An arginine on a loop of Cu-Zn superoxide dismutase marks the site that this nanobody faces, with two prolines and a pair of helical glutamates among its neighbours. Every structure and binding change described here is a computer prediction, not an observation.

The target sequence is: MVKAVTVLRGDAKVSGTVIFEQASEGAPTTITYDITGNDANAKRGFHIHTFGDNTNGCTSAGPHFNPFGKTHGAPSDEARHVGDLGNIETDAQGNAKGTITDSLVQLIGPNSVIGRTVVVHAGTDDLGKGDNEESLKTGNAGPRPACGVIGISS

The starting nanobody is: QVQLVESGGSLVQPGGSLRLSCAASGRTFRIGAMGWFRQAPGKEREFVAAINLWYDSTNYADSAKGRFTLSRDNTKNTVYLQMNSLKPDDTAVYYCAALDDGDGIRSEEDYQYWGQGTQVTVSS

The predicted pose of the binder on its target:
Amino acid sequence: MVKAVTVLRGDAKVSGTVIFEQASEGAPTTITYDITGNDANAKRGFHIHTFGDNTNGCTSAGPHFNPFGKTHGAPSDEARHVGDLGNIETDAQGNAKGTITDSLVQLIGPNSVIGRTVVVHAGTDDLGKGDNEESLKTGNAGPRPACGVIGISS
Amino acid sequence: QVQLVESGGSLVQPGGSLRLSCAASGRTFRIGAMGWFRQAPGKEREFVAAINLWYDSTNYADSAKGRFTLSRDNTKNTVYLQMNSLKPDDTAVYYCAALDDGDGIRSEEDYQYWGQGTQVTVSS
Repeated sequence: MVKAVTVLRGDAKVSGTVIFEQASEGAPTTITYDITGNDANAKRGFHIHTFGDNTNGCTSAGPHFNPFGKTHGAPSDEARHVGDLGNIETDAQGNAKGTITDSLVQLIGPNSVIGRTVVVHAGTDDLGKGDNEESLKTGNAGPRPACGVIGISS
Repeated sequence: QVQLVESGGSLVQPGGSLRLSCAASGRTFRIGAMGWFRQAPGKEREFVAAINLWYDSTNYADSAKGRFTLSRDNTKNTVYLQMNSLKPDDTAVYYCAALDDGDGIRSEEDYQYWGQGTQVTVSS
């Protein structure tokens, strides 16, 4: 069992925690998030970005983590970045709380996401179905109001 | 600590062509996107076109599609906007803008660096 955690911070009011749990190498990773301070009843892009580098806020985290050279997609798509976790959905109070189980995100092995950055975006991820080239790269999810580096947890 | 300098704005007749340039200097290695916005008298500044330097992809406003082409010269940190089939409605001050990442390349509020603008006037 490997456990990792990140605390989401930024210039905006969005904040929260994301907890990762993986039983063994190759097992699915359970991702539990509790995020507050978003707009009510919204969808927001939720991605793991390549670098655990916050020297220029969330922007220095770079592009989506994409070790296999795929295009951007939904979590259920065959063609997706490892970091493509889709959208979180906020309730009437602007809170997003839930659990994702994902087989591509790993905490163990050469493509571990430990030391990389979780970003919650200011816009909605179009899941690779938008009408421009950016859709297959970023999902048109927009700016990065909150992010956090993924660290090992007890 | 990025400076942007536009050039190429001029008076042209309807149907004519014009090429705008934007040269970046300073800490250019951190730039993730460069683009063009324009502001006509009495109107809000609007997006025209941008290039995402992380992915080498381009985006155009509907008003620019098919008539304007954005390109770049990485060795000189310069982007170009080739404007063809110009209309009087294209009359505006054109601003070059840049930002540190490749996200939000169409949203004006995300751009951190701005040039002084170059005037384009389309009139007979």

Numbering runs sequentially along each chain, without an antibody scheme. That arginine is the target's R144, and at the start it forms a salt bridge with the binder's D103 in CDR3. The binder's CDR2 lies against the target's P63, E134, K137 and T138, while CDR1 reaches the target's N56. All mutations are in the binder, and each step is compared with the running best.

## Step 1: positions 59 and 99

What follows from N to H at position 59 in CDR2, together with L to F at position 99 in CDR3? The modelled interaction gets weaker, and the starting design stays. The binder's N59 rests against the target's E134, while its L99 has no lasting contact. The variant has no reliable pose, and neither mutation can be singled out from this step.

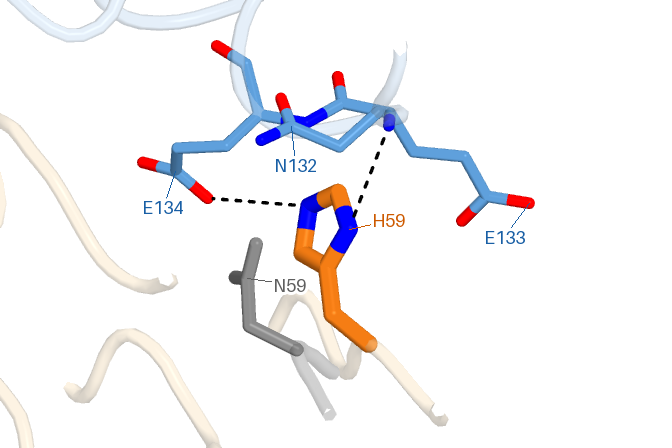
N to H at binder position 59 beside the target's N132, E133 and E134, with the old side chain gray, the new one orange and target residues blue. These views use one predicted model apiece and draw its polar contacts as dashes; the text counts only contacts that most of the models share.

## Step 2: position 99

How does L to F at position 99 fare alone? It is predicted to bind more weakly and is dropped. Again the binder cannot be placed with confidence. Since the leucine has no stable contact to lose, the bulkier ring may act indirectly, through the shape of CDR3.

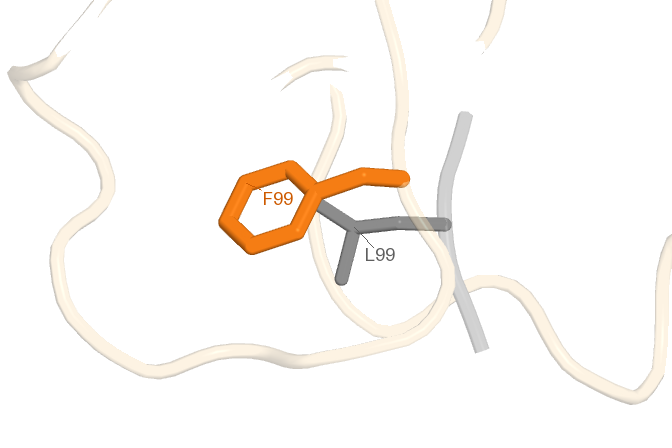
L to F at binder position 99, with no target residue near enough to draw.

## Step 3: position 110

What does D to N at position 110 in CDR3 do? Predicted affinity increases, making this the running best. Both side chains lie against the target's P143. Elsewhere, the binder's D101 gains a salt bridge to the target's R144, and its S57 loses a hydrogen bond to the target's E134. A neutral amide may suit the nonpolar proline better than a charge does.

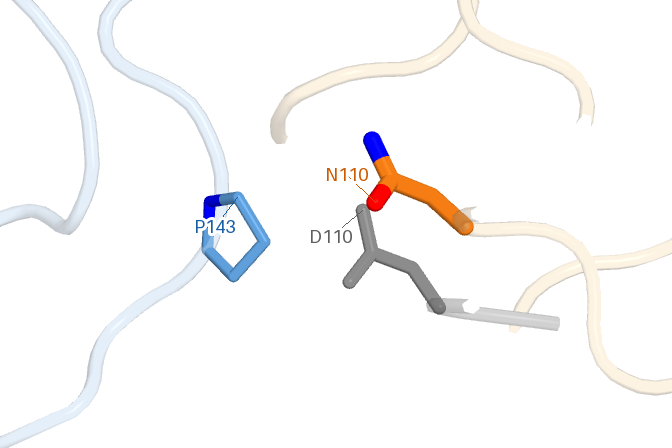
D to N at binder position 110, next to the target's P143.

## Step 4: positions 101, 106 and 110

What happens in CDR3 with D to Y at position 101, R to N at position 106 and N to A at position 110? Predicted affinity decreases sharply, so none is kept. The original residues meet the target's T59 and R144, its N132 and E134, and its P143, respectively. No dependable pose emerges. Tyrosine cannot replace the salt bridge to R144, but any of the mutations could contribute.

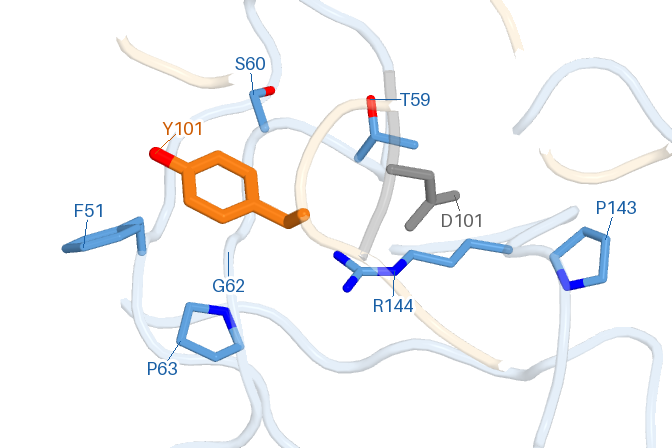
D to Y at binder position 101, among target residues including T59, P143 and R144.

## Step 5: positions 55 and 102

How does the design respond to Y to Q at position 55 in CDR2 and G to L at position 102 in CDR3? It is predicted to bind much worse, and the running best stands. The binder's Y55 spans the target's P63, K137 and T138, while its G102 only grazes E134 and T138. The variant's placement is uncertain. Glutamine gives up a broad ring surface, and leucine may crowd a spot that fits glycine.

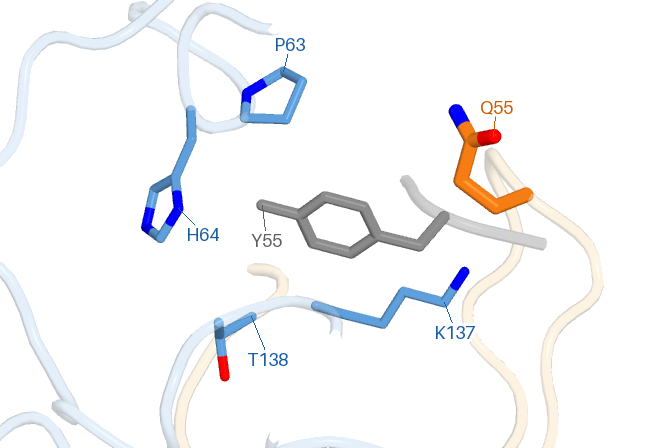
Y to Q at binder position 55, overlaid on the earlier pose near the target's P63, H64, K137 and T138.

## Step 6: positions 52 and 59

What comes of N to L at position 52 and N to H at position 59, both in CDR2? The modelled interaction gets stronger, and both are carried forward. Each asparagine had been hydrogen-bonded to the target's E134. Now the binder's L52 leans on the target's K137, and its H59 covers E133 and E134. The binder's Y55 also gains a hydrogen bond to the K137 backbone, though it loses touch with T138.

Long charged side chains have nonpolar stems, and covering these may be worth more than exposed hydrogen bonds. The credit belongs to the pair.

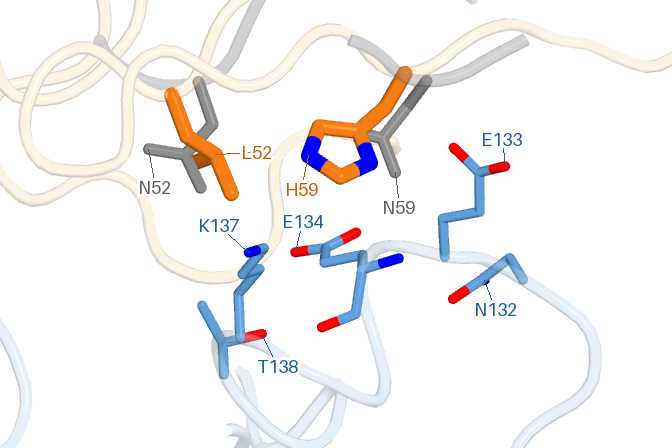
N to L at binder position 52 and N to H at 59, facing the target's E133, E134 and K137.

## Step 7: positions 55, 101 and 106

What about Y to K at position 55, D to E at position 101 and R to Y at position 106? The variant is predicted to bind far more weakly and is set aside. In the running best, the binder's Y55 touches the target's P63 and K137, and its D101 and R106 form salt bridges with the target's R144 and E134. With no trustworthy new pose, causes are conjecture: lysine may repel K137, and glutamate may overreach despite keeping the charge.

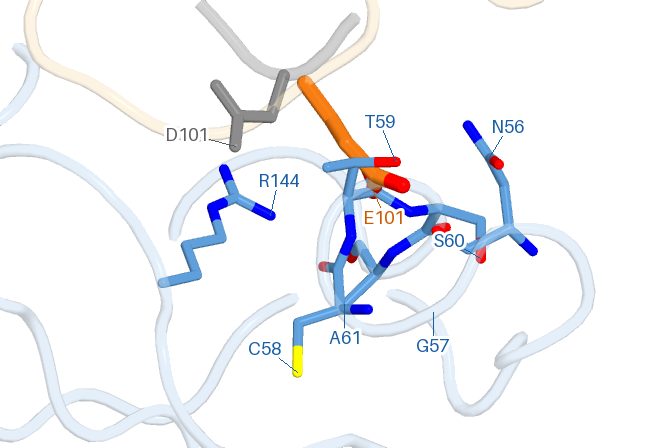
D to E at binder position 101, overlaid on the earlier pose near the target's T59, S60 and R144.

## Step 8: position 112

Does Q to D at position 112 in CDR3 make a difference? Predicted affinity decreases, so glutamine stays. Neither residue keeps a contact with the target, and the only change noted is that the binder's D103 settles against the target's R144. The contacts do not explain this result.

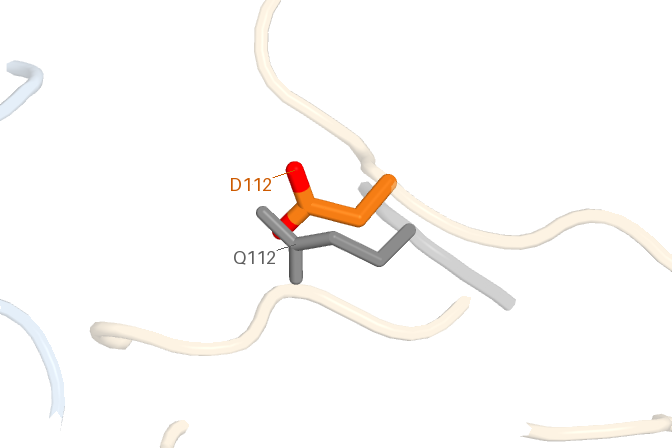
Q to D at binder position 112, too far from the target for any of its residues to appear.

## Step 9: positions 30, 102 and 105

Where do R to E at position 30 in CDR1, G to Y at position 102 and I to Y at position 105 in CDR3 lead? The modelled interaction gets much weaker, and all are discarded. The binder's R30 hydrogen-bonds to the target's T55 and touches N56, while its G102 and I105 sit by the target's E134. The variant finds no convincing pose. The added rings may overfill this region, although the charge reversal could also matter.

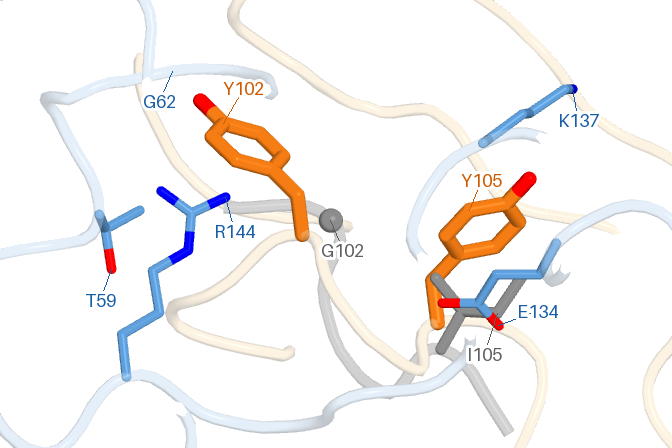
G to Y at binder position 102 and I to Y at 105, with the target's T59, E134, K137 and R144.

## Step 10: positions 30, 99 and 100

What results from R to I at position 30, L to F at position 99 and D to N at position 100 in CDR3? The design is predicted to bind much more tightly and becomes the running best. The binder's I30 gives up arginine's bond to the target's T55, but nestles against N56, T59 and S60, bonding to N56 through its backbone. The binder's N100 stays on the target's T59 without aspartate's bond to N56, and F99 has no lasting contact.

Elsewhere, the binder's L52 extends to the target's E134 and T138, its W54 bonds to the backbone of the target's T59, and its D101 loses the salt bridge to R144. A compact branched side chain at position 30 may let the surfaces close up, but no mutation is isolated. F99, unfavorable alone in step 2, may be merely tolerated here.

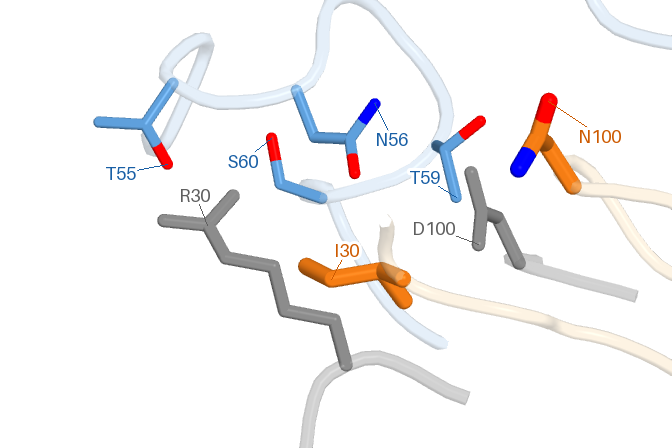
R to I at binder position 30 and D to N at 100, alongside the target's T55, N56, T59 and S60.

## Step 11: position 106

What is the effect of R to S at position 106? Predicted affinity is essentially unchanged, and the running best keeps arginine. The binder's R106 now rests only on the target's N132, and serine just brushes N132 and E134. This side chain seems to contribute little in the current design.

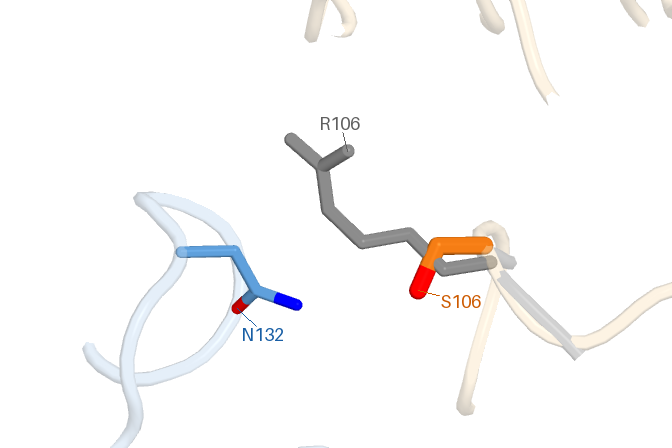
R to S at binder position 106, near the target's N132.

## Step 12: positions 29, 52 and 59

How do F to D at position 29 in CDR1, L to N at position 52 and H to N at position 59 turn out? Predicted affinity decreases steeply, and none is adopted. Restoring the asparagines removes the side chains covering the target's E133, E134, K137 and T138. The binder's F29 hardly reaches the target's N56, but may support CDR1 from within. Without a credible pose, these explanations cannot be separated.

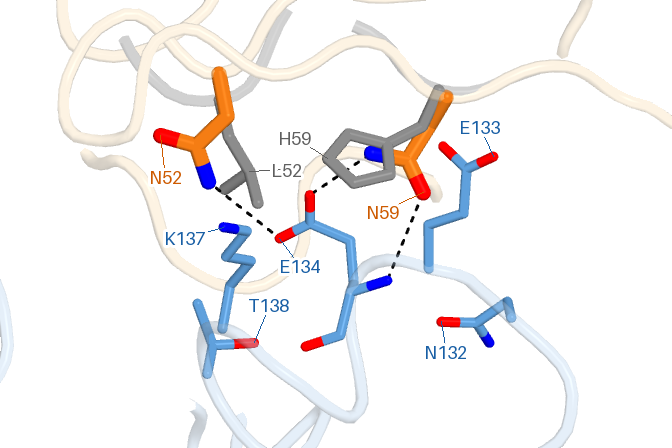
L to N at binder position 52 and H to N at 59, opposite the target's E133, E134, K137 and T138.

## Step 13: positions 30, 100 and 106

What happens with I to E at position 30, N to D at position 100 and R to N at position 106? The variant is predicted to bind far worse and is left behind. The binder's E30 touches only the target's N56, losing T59, S60 and the backbone bond. Its D100 bonds through the backbone to the target's T59, and its N106 skims N132 and E134. Because serine is tolerated at 106, the new acids at 30 and 100 are the likelier cause.

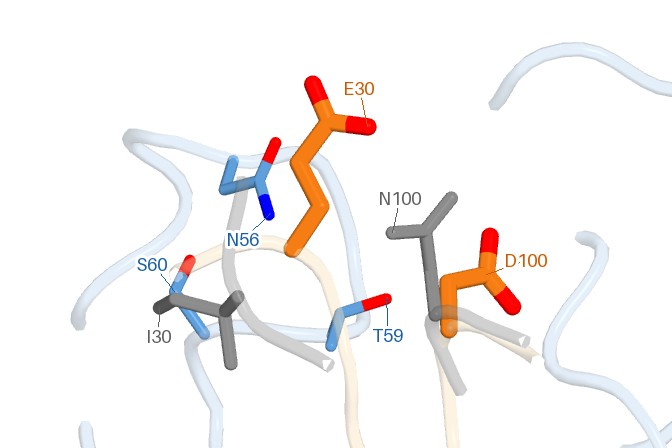
I to E at binder position 30 and N to D at 100, beside the target's N56, T59 and S60.

## Step 14: positions 54, 104 and 105

What of W to H at position 54 in CDR2, with G to R at position 104 and I to H at position 105 in CDR3? The modelled interaction gets far weaker, so the running best holds. The binder's W54 covers the target's F51, S60, G62 and P63, while the backbones of its G104 and I105 bond to the target's E134. The variant cannot be positioned reliably. Histidine offers less surface than tryptophan, and replacing glycine may distort the bonded backbone.

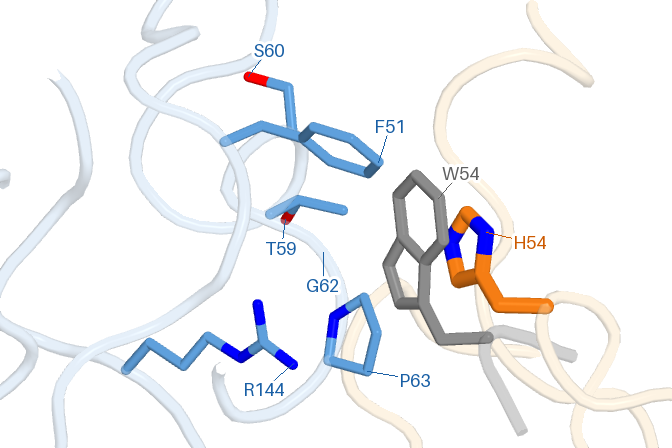
W to H at binder position 54, overlaid on the earlier pose by the target's F51, S60, G62 and P63.

## Step 15: position 55

What does Y to F at position 55 change? The design is predicted to bind much more weakly, and tyrosine stays. The binder's Y55 lies against the target's P63, K137 and T138 and hydrogen-bonds to the H64 backbone. Phenylalanine keeps the ring and lacks only the hydroxyl, yet yields no secure pose. That suggests the hydroxyl helps anchor the loop.

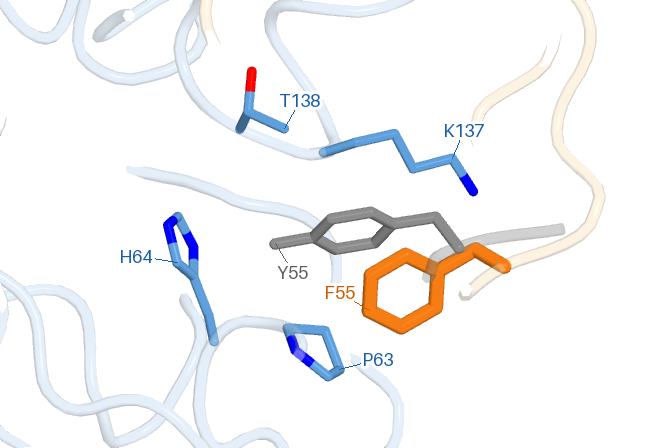
Y to F at binder position 55, overlaid on the earlier pose among the target's P63, H64, K137 and T138.

## What the target wants

The overall best comes from step 10. It has a confidently modelled interface and is predicted to bind far better than the start, carrying I30, L52, H59, F99, N100 and N110.

Its sequence is: QVQLVESGGSLVQPGGSLRLSCAASGRTFIIGAMGWFRQAPGKEREFVAAILLWYDSTHYADSAKGRFTLSRDNTKNTVYLQMNSLKPDDTAVYYCAAFNDGDGIRSEENYQYWGQGTQVTVSS

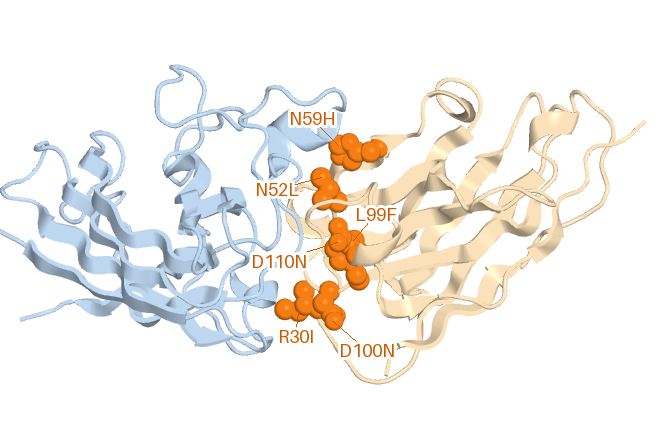
The whole final complex, with the target pale blue, the binder pale orange and side chains that differ from the start as orange spheres.

The predictions favor aromatic binder residues around the target's P63: a broad tryptophan at 54 and, most clearly, a tyrosine with its hydroxyl at 55. On either side, they favor isoleucine at 30 against the target's N56, T59 and S60, and leucine at 52 with histidine at 59 over the helix bearing E134 and K137, although these were tested only in combinations.

In the binder's CDR3, the best model keeps D101 and D103 at the target's R144, with D103 forming the salt bridge, and places the backbone of G104 and I105 against E134. Neutral asparagine is favored over aspartate at 110 and possibly at 100, while 106 tolerates serine.

The predictions argue against phenylalanine at 55 and aspartate at 112. Less certainly, since other mutations came along, they disfavor glutamate at 30 and bulky replacements for the glycines at 102 and 104.